Client: A loop proline, flanked by leucine and tyrosine, marks this site on the bacterial toxin RelE. I have a nanobody against it, with both chains numbered sequentially.

Target: MKLEFIYYSTRVERVILGLPKDLLTDFFAVQKMMIENGPNLGLPYTRAMGDGLFEIRLEAKDNIARVFYCTFKKSNIVILHSFIKKTRTTPDRELQLAKKRLKEVKQNG

Starting nanobody: QVKLQQSGGGLVQPGGSLRLSCAASESLLSDDVMGWYRQAPGNQRELVATIFSSGKTNYADSVKGRFTISRDNAKNTVYLQMNNLEPGDTAVYYCNLVRLDPDGRRQHYWGQGTQVTVSS

Here is the predicted structure of the unmutated complex.
């Protein structure tokens, strides 16, 4: 079964592809591992956030980012939101946006 | 901090088998990801096999069906069983551990390297 990455919107895709080069390189590396091993790699690369929400954990020398996703129809990974992390914890604003988009994906599925 | 001590390797004829071992100086944590890389002269280090904390494994296409990665958490050891070896498998093999530090970053630990030579 082949995993496919789907973006919630073209804006989400643009934000991911516009990441600093080293973060984008890490994203493609983790993406490759997920395609080969399934969507739930586990720490240190991914983490379950509860209620069907997951995060990909990206890092580079000077930056950390998080990419929220869910699984859809067993073979799709839907990228919901991403942000560059400025603090040790995820700002509530970022998490709530991802949760809102998760609900929309589940309702429209 | 974590030290990885490799053993095994050596000279083998084509079609032969070797088993590499890599022992960690500390208990393996549930989130640790172990793997094997190799580097032939003049080439970049390449991933050979990975074993995730879930027990899932991943292999480079060039070794699929011939190599098997496994881990023994009681012995803090990861193994690479290499079967049907080919001259193209000649390389220095490196054990790798990826562990989260307290800041949530991935830290890589490397073993010292083990030469594997498959004579043509």
């Amino acid at each position: 079964m082949k995993l496919e990455f789907i973006y919630y919107s073209t804006r989400v895709e643009r934000v991911i592809l516009g990441l600093p080069k080293d973060l984008l390189t890490d994203f493609f590396a983790v993406q490759k591992m997920m395609i080969e091993n399934g969507p739930n790699l586990g720490l240190p690369y991914t983490r379950a956030m509860g209620d069907g929400l997951f995060e990909i954990r990206l890092e580079a020398k000077d930056n950390i980012a998080r990419v929220f996703y869910c699984t859809f129809k067993k073979s799709n990974i839907v990228i919901l939101h991403s942000f560059i992390k400025k603090t040790r914890t995820t700002p509530d604003r970022e998490l709530q946006l991802a949760k809102k988009r998760l609900k929309e994906v589940k309702q429209n599925g | 901090q974590v030290k990885l001590q490799q053993s095994g390797g050596g000279l083998v004829q084509p079609g032969g088998s070797l088993r590499l071992s890599c022992a960690a100086s500390e208990s393996l944590l549930s989130d640790d990801v172990m793997g094997w890389y190799r580097q032939a002269p003049g080439n970049q280090r390449e991933l050979v096999a990975t074993i995730f904390s879930s027990g899932k494994t991943n292999y480079a296409d060039s070794v699929k069906g011939r190599f098997t990665i496994s881990r023994d958490n009681a012995k803090n050891t990861v193994y690479l069983q290499m079967n049907n070896l080919e001259p193209g498998d000649t390389a220095v093999y490196y054990c790798n551990l990826v562990r989260l530090d307290p800041d949530g970053r991935r830290q890589h630990y490397w073993g010292q390297g083990t030469q594997v030579t498959v004579s043509s």

Consultant: That is the target's Pro44, between Leu43 and Tyr45. The nanobody's CDR2 loop lies near the target's Glu36 and Asn37, while CDR3 reaches Asp26, Glu59 and Arg88. Every structure and binding effect here is computed, not measured.

Client: What does Ser53Thr in CDR2 do?

Consultant: Predicted affinity rises, making this the current lead. Serine only grazes the target's Leu43, and threonine has no lasting contact, so the benefit may be indirect. Elsewhere, binder Val33 settles against target Pro44, and binder Lys64 pairs with target Glu36.

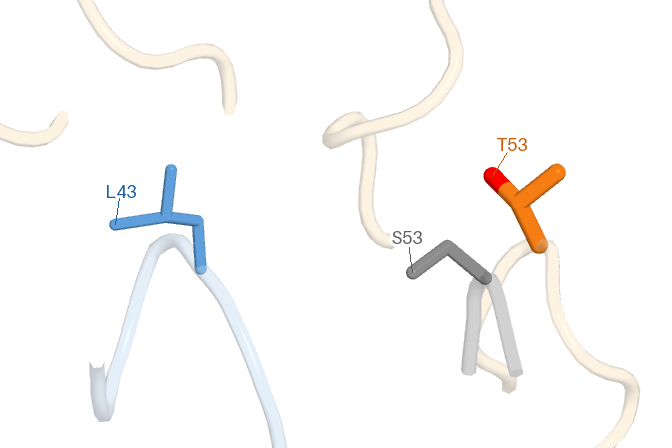
Ser53Thr near target Leu43, with the old side chain gray, the new one orange and target residues blue. The close-ups each come from a single predicted structure, whose polar contacts are dashed; only those that persist from model to model count as bonds in the text.

Client: And Arg105Tyr in CDR3?

Consultant: It ranks worse. Both residues rest on the target's Ile64, but tyrosine loses arginine's hydrogen bond to the Ala60 backbone. A flexible, positive side chain probably fits better near the target's acidic Glu59.

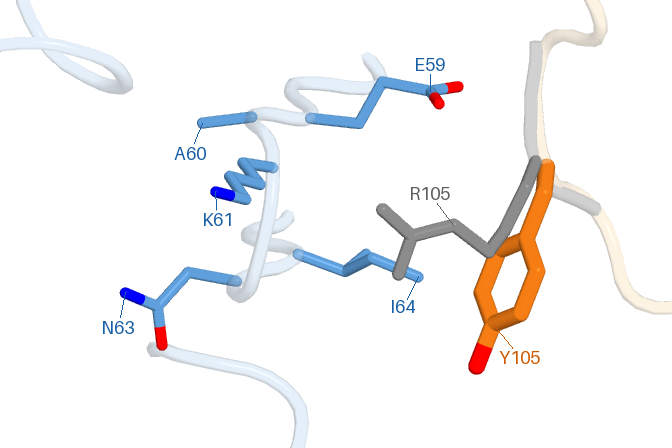
Arg105Tyr with target Glu59, Ala60 and Ile64.

Client: What about Leu100Phe, also in CDR3?

Consultant: It falls far behind in the prediction. Leucine nestles against the target's Leu43 and Pro44, whereas the phenylalanine variant has no reliable placement. The ring may be too bulky.

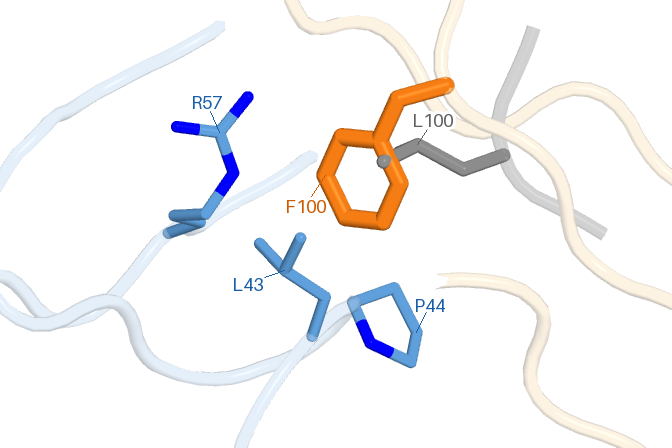
Leu100Phe with target Leu43, Pro44 and Arg57.

Client: How does Thr57Glu in CDR2 fare?

Consultant: It is predicted to be neutral, so threonine stays. The backbone hydrogen bond to the target's Asn37 fades to a glancing touch, apparently at little cost.

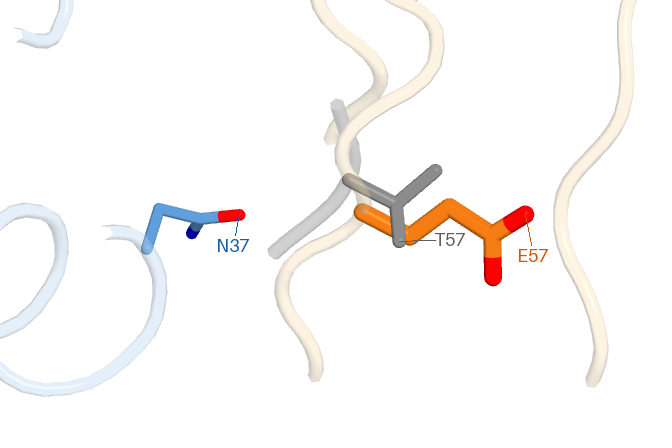
Thr57Glu beside target Asn37.

Client: And Leu100Asp?

Consultant: Predicted affinity falls. Aspartate still touches the target's Pro44 and forms a salt bridge with Arg57, but loses Leu43, while binder Val33 leaves Pro44. The bridge probably cannot repay putting a charge against a nonpolar patch.

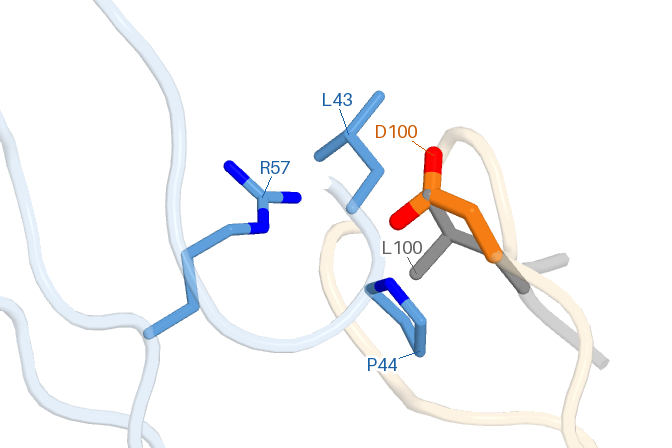
Leu100Asp with target Leu43, Pro44 and Arg57.

Client: What happens with Arg106Pro in CDR3?

Consultant: It ranks far worse. Arginine forms salt bridges with the target's Asp26 and Glu59, lies against Pro44 and Tyr45, and hydrogen-bonds to the Arg57 backbone, while its own backbone bonds to Glu59. Proline lacks the charge, reach and backbone NH, which may explain why no dependable complex emerges.

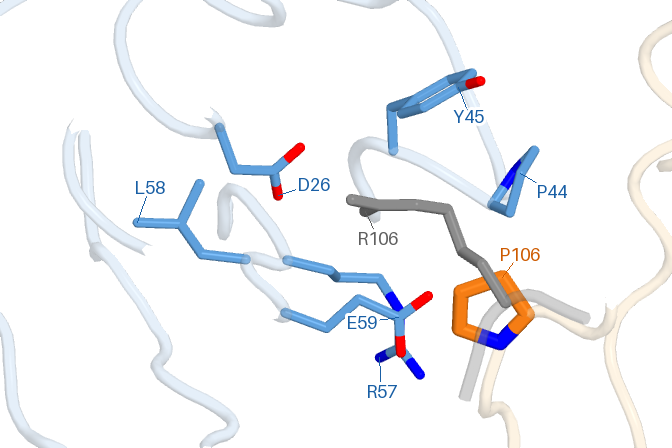
Arg106Pro overlaid on the earlier design's pose, with target Asp26, Tyr45, Arg57 and Glu59.

Client: And Tyr59His in CDR2?

Consultant: The ranking hardly moves, and tyrosine stays. Neither residue keeps in contact with the target here.

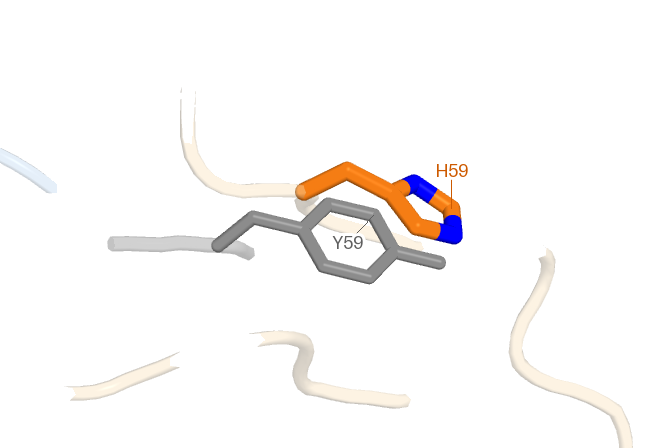
Tyr59His, with no target residue near enough to draw.

Client: What about Phe52Leu in CDR2?

Consultant: It comes out ahead in the prediction and becomes the current lead. Leucine touches the target's Leu41 and Tyr45, just as phenylalanine does. Its smaller size may let the loop settle, since binder Asn58 and the Tyr59 backbone gain hydrogen bonds to target Lys32.

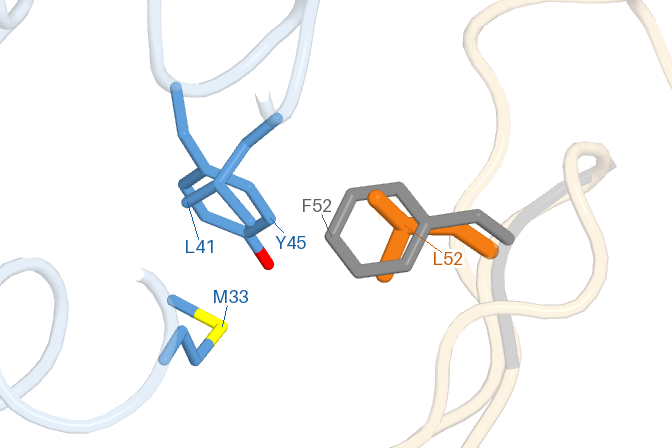
Phe52Leu with target Met33, Leu41 and Tyr45.

Client: How does Leu100Tyr do?

Consultant: It is predicted to be strongly deleterious. Leucine's fit against the target's Leu43 and Pro44 gives way to an uncertain placement of the nanobody. As with phenylalanine, crowding is a plausible cause.

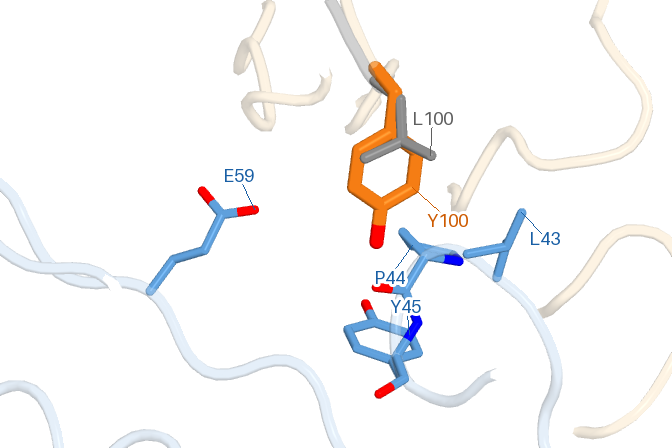
Leu100Tyr superimposed on the earlier design's pose, with target Leu43, Pro44 and Tyr45.

Client: And Pro102Val in CDR3?

Consultant: Predicted affinity holds level, so the current lead stands. Proline merely brushes the target's Arg88, and valine makes no persistent contact, leaving little at stake.

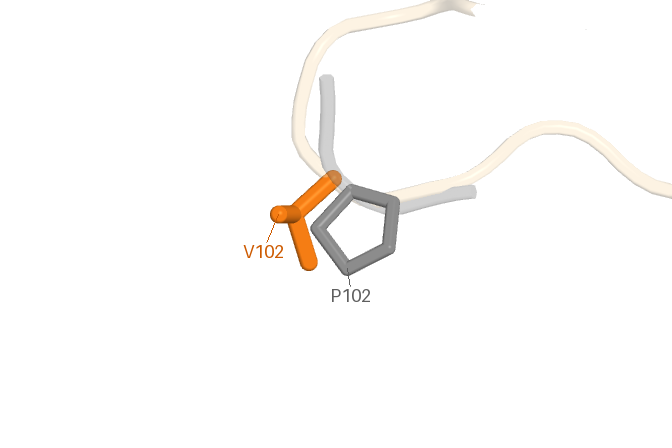
Pro102Val, with no target residue within drawing range.

Client: What about Lys56Tyr in CDR2 together with Pro102Ser?

Consultant: The pair ranks better, and both enter the current lead. Lysine touches the target's Asn37 and hydrogen-bonds to the Asn40 backbone; tyrosine trades that bond for packing against Leu41 as well as Asn37. Serine, like proline, skims Arg88. The ring's added nonpolar contact may help, but neither replacement can be credited alone.

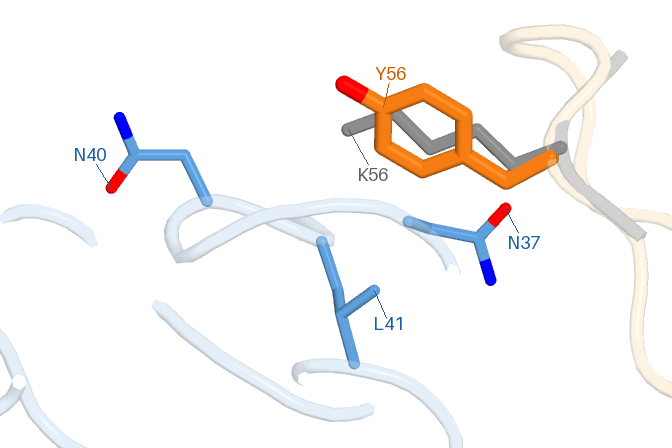
Lys56Tyr with target Asn37, Asn40 and Leu41.

Client: And Asn58Ser in CDR2?

Consultant: This replacement is predicted to be beneficial and joins the current lead. Asparagine hydrogen-bonds to the target's Lys32 and leans on Met33; serine bonds to Glu36 instead. A short hydroxyl side chain seems to suit the space beside this helix.

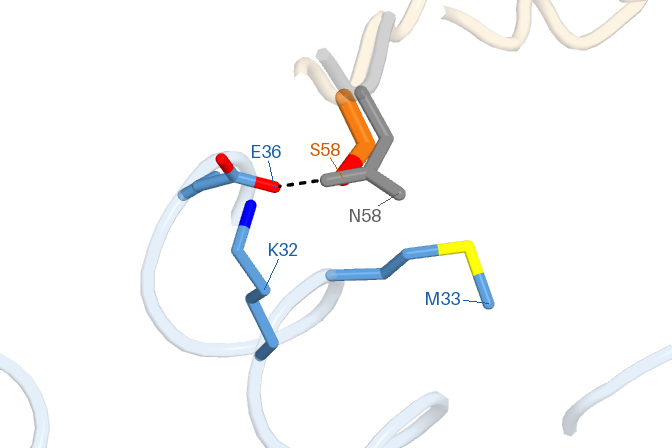
Asn58Ser with target Lys32, Met33 and Glu36.

Client: What does Leu100Tyr do in this background?

Consultant: Again it ranks far worse. Leucine now rests on the target's Pro44 alone, yet tyrosine still yields no trustworthy arrangement. The intervening replacements apparently make no room for a ring.

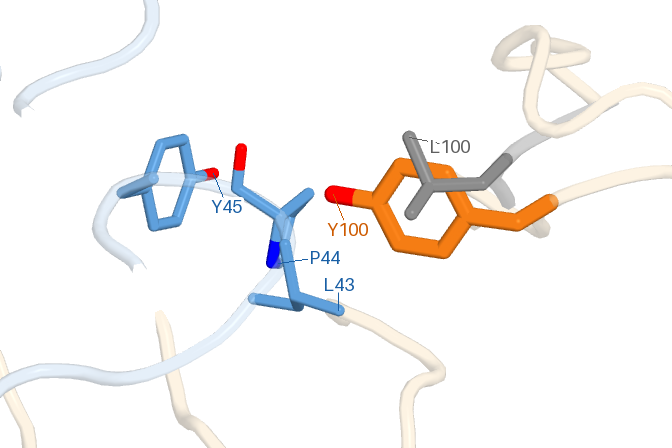
Leu100Tyr laid over the earlier design's pose, with target Leu43, Pro44 and Tyr45.

Client: And Tyr56Phe?

Consultant: It comes out about even in the prediction, and tyrosine is kept. Both rings lie against the target's Asn37 and Leu41, suggesting the hydroxyl is dispensable.

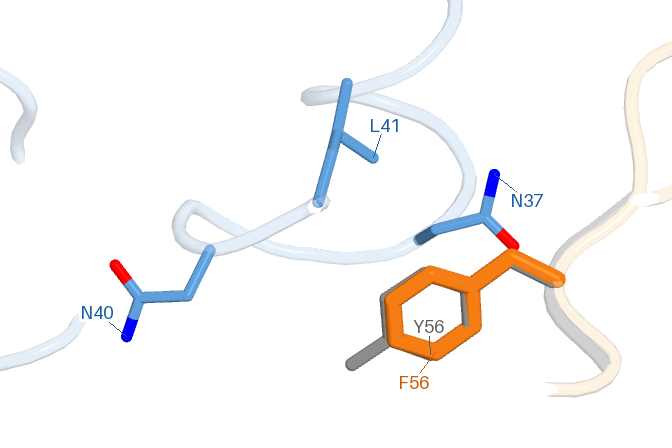
Tyr56Phe with target Asn37, Asn40 and Leu41.

Client: How about Tyr56Gln with Gly104Lys in CDR3?

Consultant: Together they lower predicted affinity. Glutamine keeps the target's Asn37 and bonds to its backbone, but loses Leu41. Lysine, like glycine, scarcely meets the target's Arg57 and Glu59, while binder Arg106 loses its salt bridge to Glu59. Either loss could matter, and the replacements' effects cannot be separated.

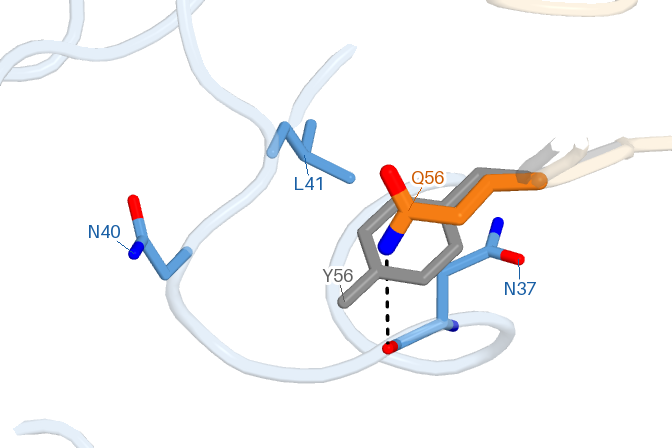
Tyr56Gln with target Asn37, Asn40 and Leu41.

Client: And Leu52Met?

Consultant: The predicted effect is neutral, so leucine remains. Methionine covers the same target residues, Leu41 and Tyr45, and either aliphatic side chain seems to serve.

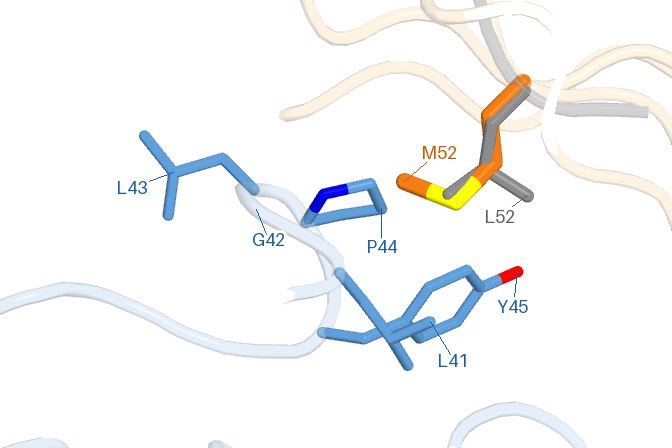
Leu52Met with target Leu41, Pro44 and Tyr45.

Client: What about Ser58Tyr?

Consultant: Predicted affinity falls sharply. Tyrosine replaces serine's hydrogen bond to the target's Glu36 with one to Lys32 and presses on Lys32, Met33 and Glu36. Meanwhile, the binder's Tyr59 backbone loses its bond to Lys32. Despite the broader contact, the ring may wedge the loop away from the helix.

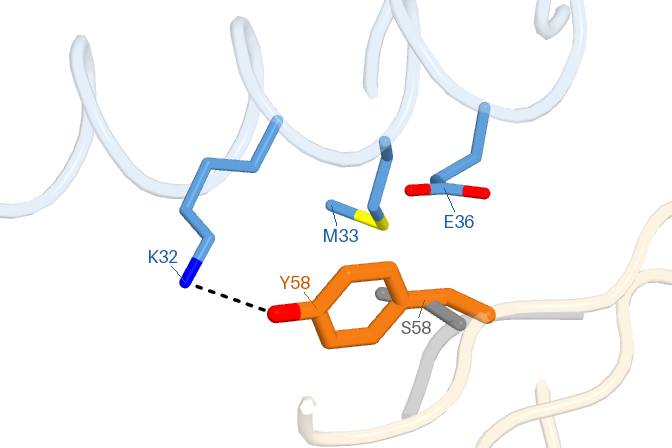
Ser58Tyr with target Lys32, Met33 and Glu36.

Client: Which design is best overall?

Consultant: The one carrying Phe52Leu, Ser53Thr, Lys56Tyr, Asn58Ser and Pro102Ser. It ranks far better than the start, and its interface is predicted with confidence.

Final nanobody: QVKLQQSGGGLVQPGGSLRLSCAASESLLSDDVMGWYRQAPGNQRELVATILTSGYTSYADSVKGRFTISRDNAKNTVYLQMNNLEPGDTAVYYCNLVRLDSDGRRQHYWGQGTQVTVSS

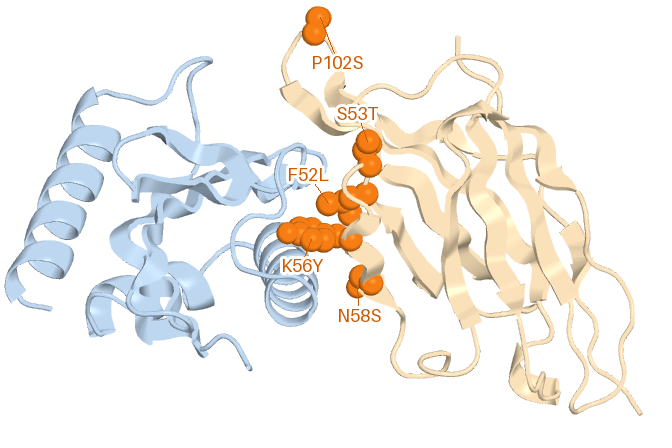
The whole final complex, with the target pale blue, the binder pale orange and side chains differing from the start as orange spheres.

Client: So what does this target want from a binder?

Consultant: The predictions favor closely fitted nonpolar side chains on the target's loop from Leu41 to Tyr45: leucine at binder position 100, leucine or methionine at 52, and probably an aromatic ring at 56. Threonine is preferred over serine at 53, though it makes no direct contact.

Around that patch, they favor Arg106 reaching the target's Asp26 and Glu59, Arg105 beside Glu59 and Ile64, and a small hydrogen-bonding serine at 58 facing Glu36. Binder Asp103 and Lys64 also pair with target Arg88 and Glu36, respectively, though neither is varied here. Binder positions 57, 59 and 102 tolerate the replacements tried.

The predictions argue against rings or aspartate at 100, proline at 106, and tyrosine at 58 or 105. At this site, fit appears to matter more than added bulk.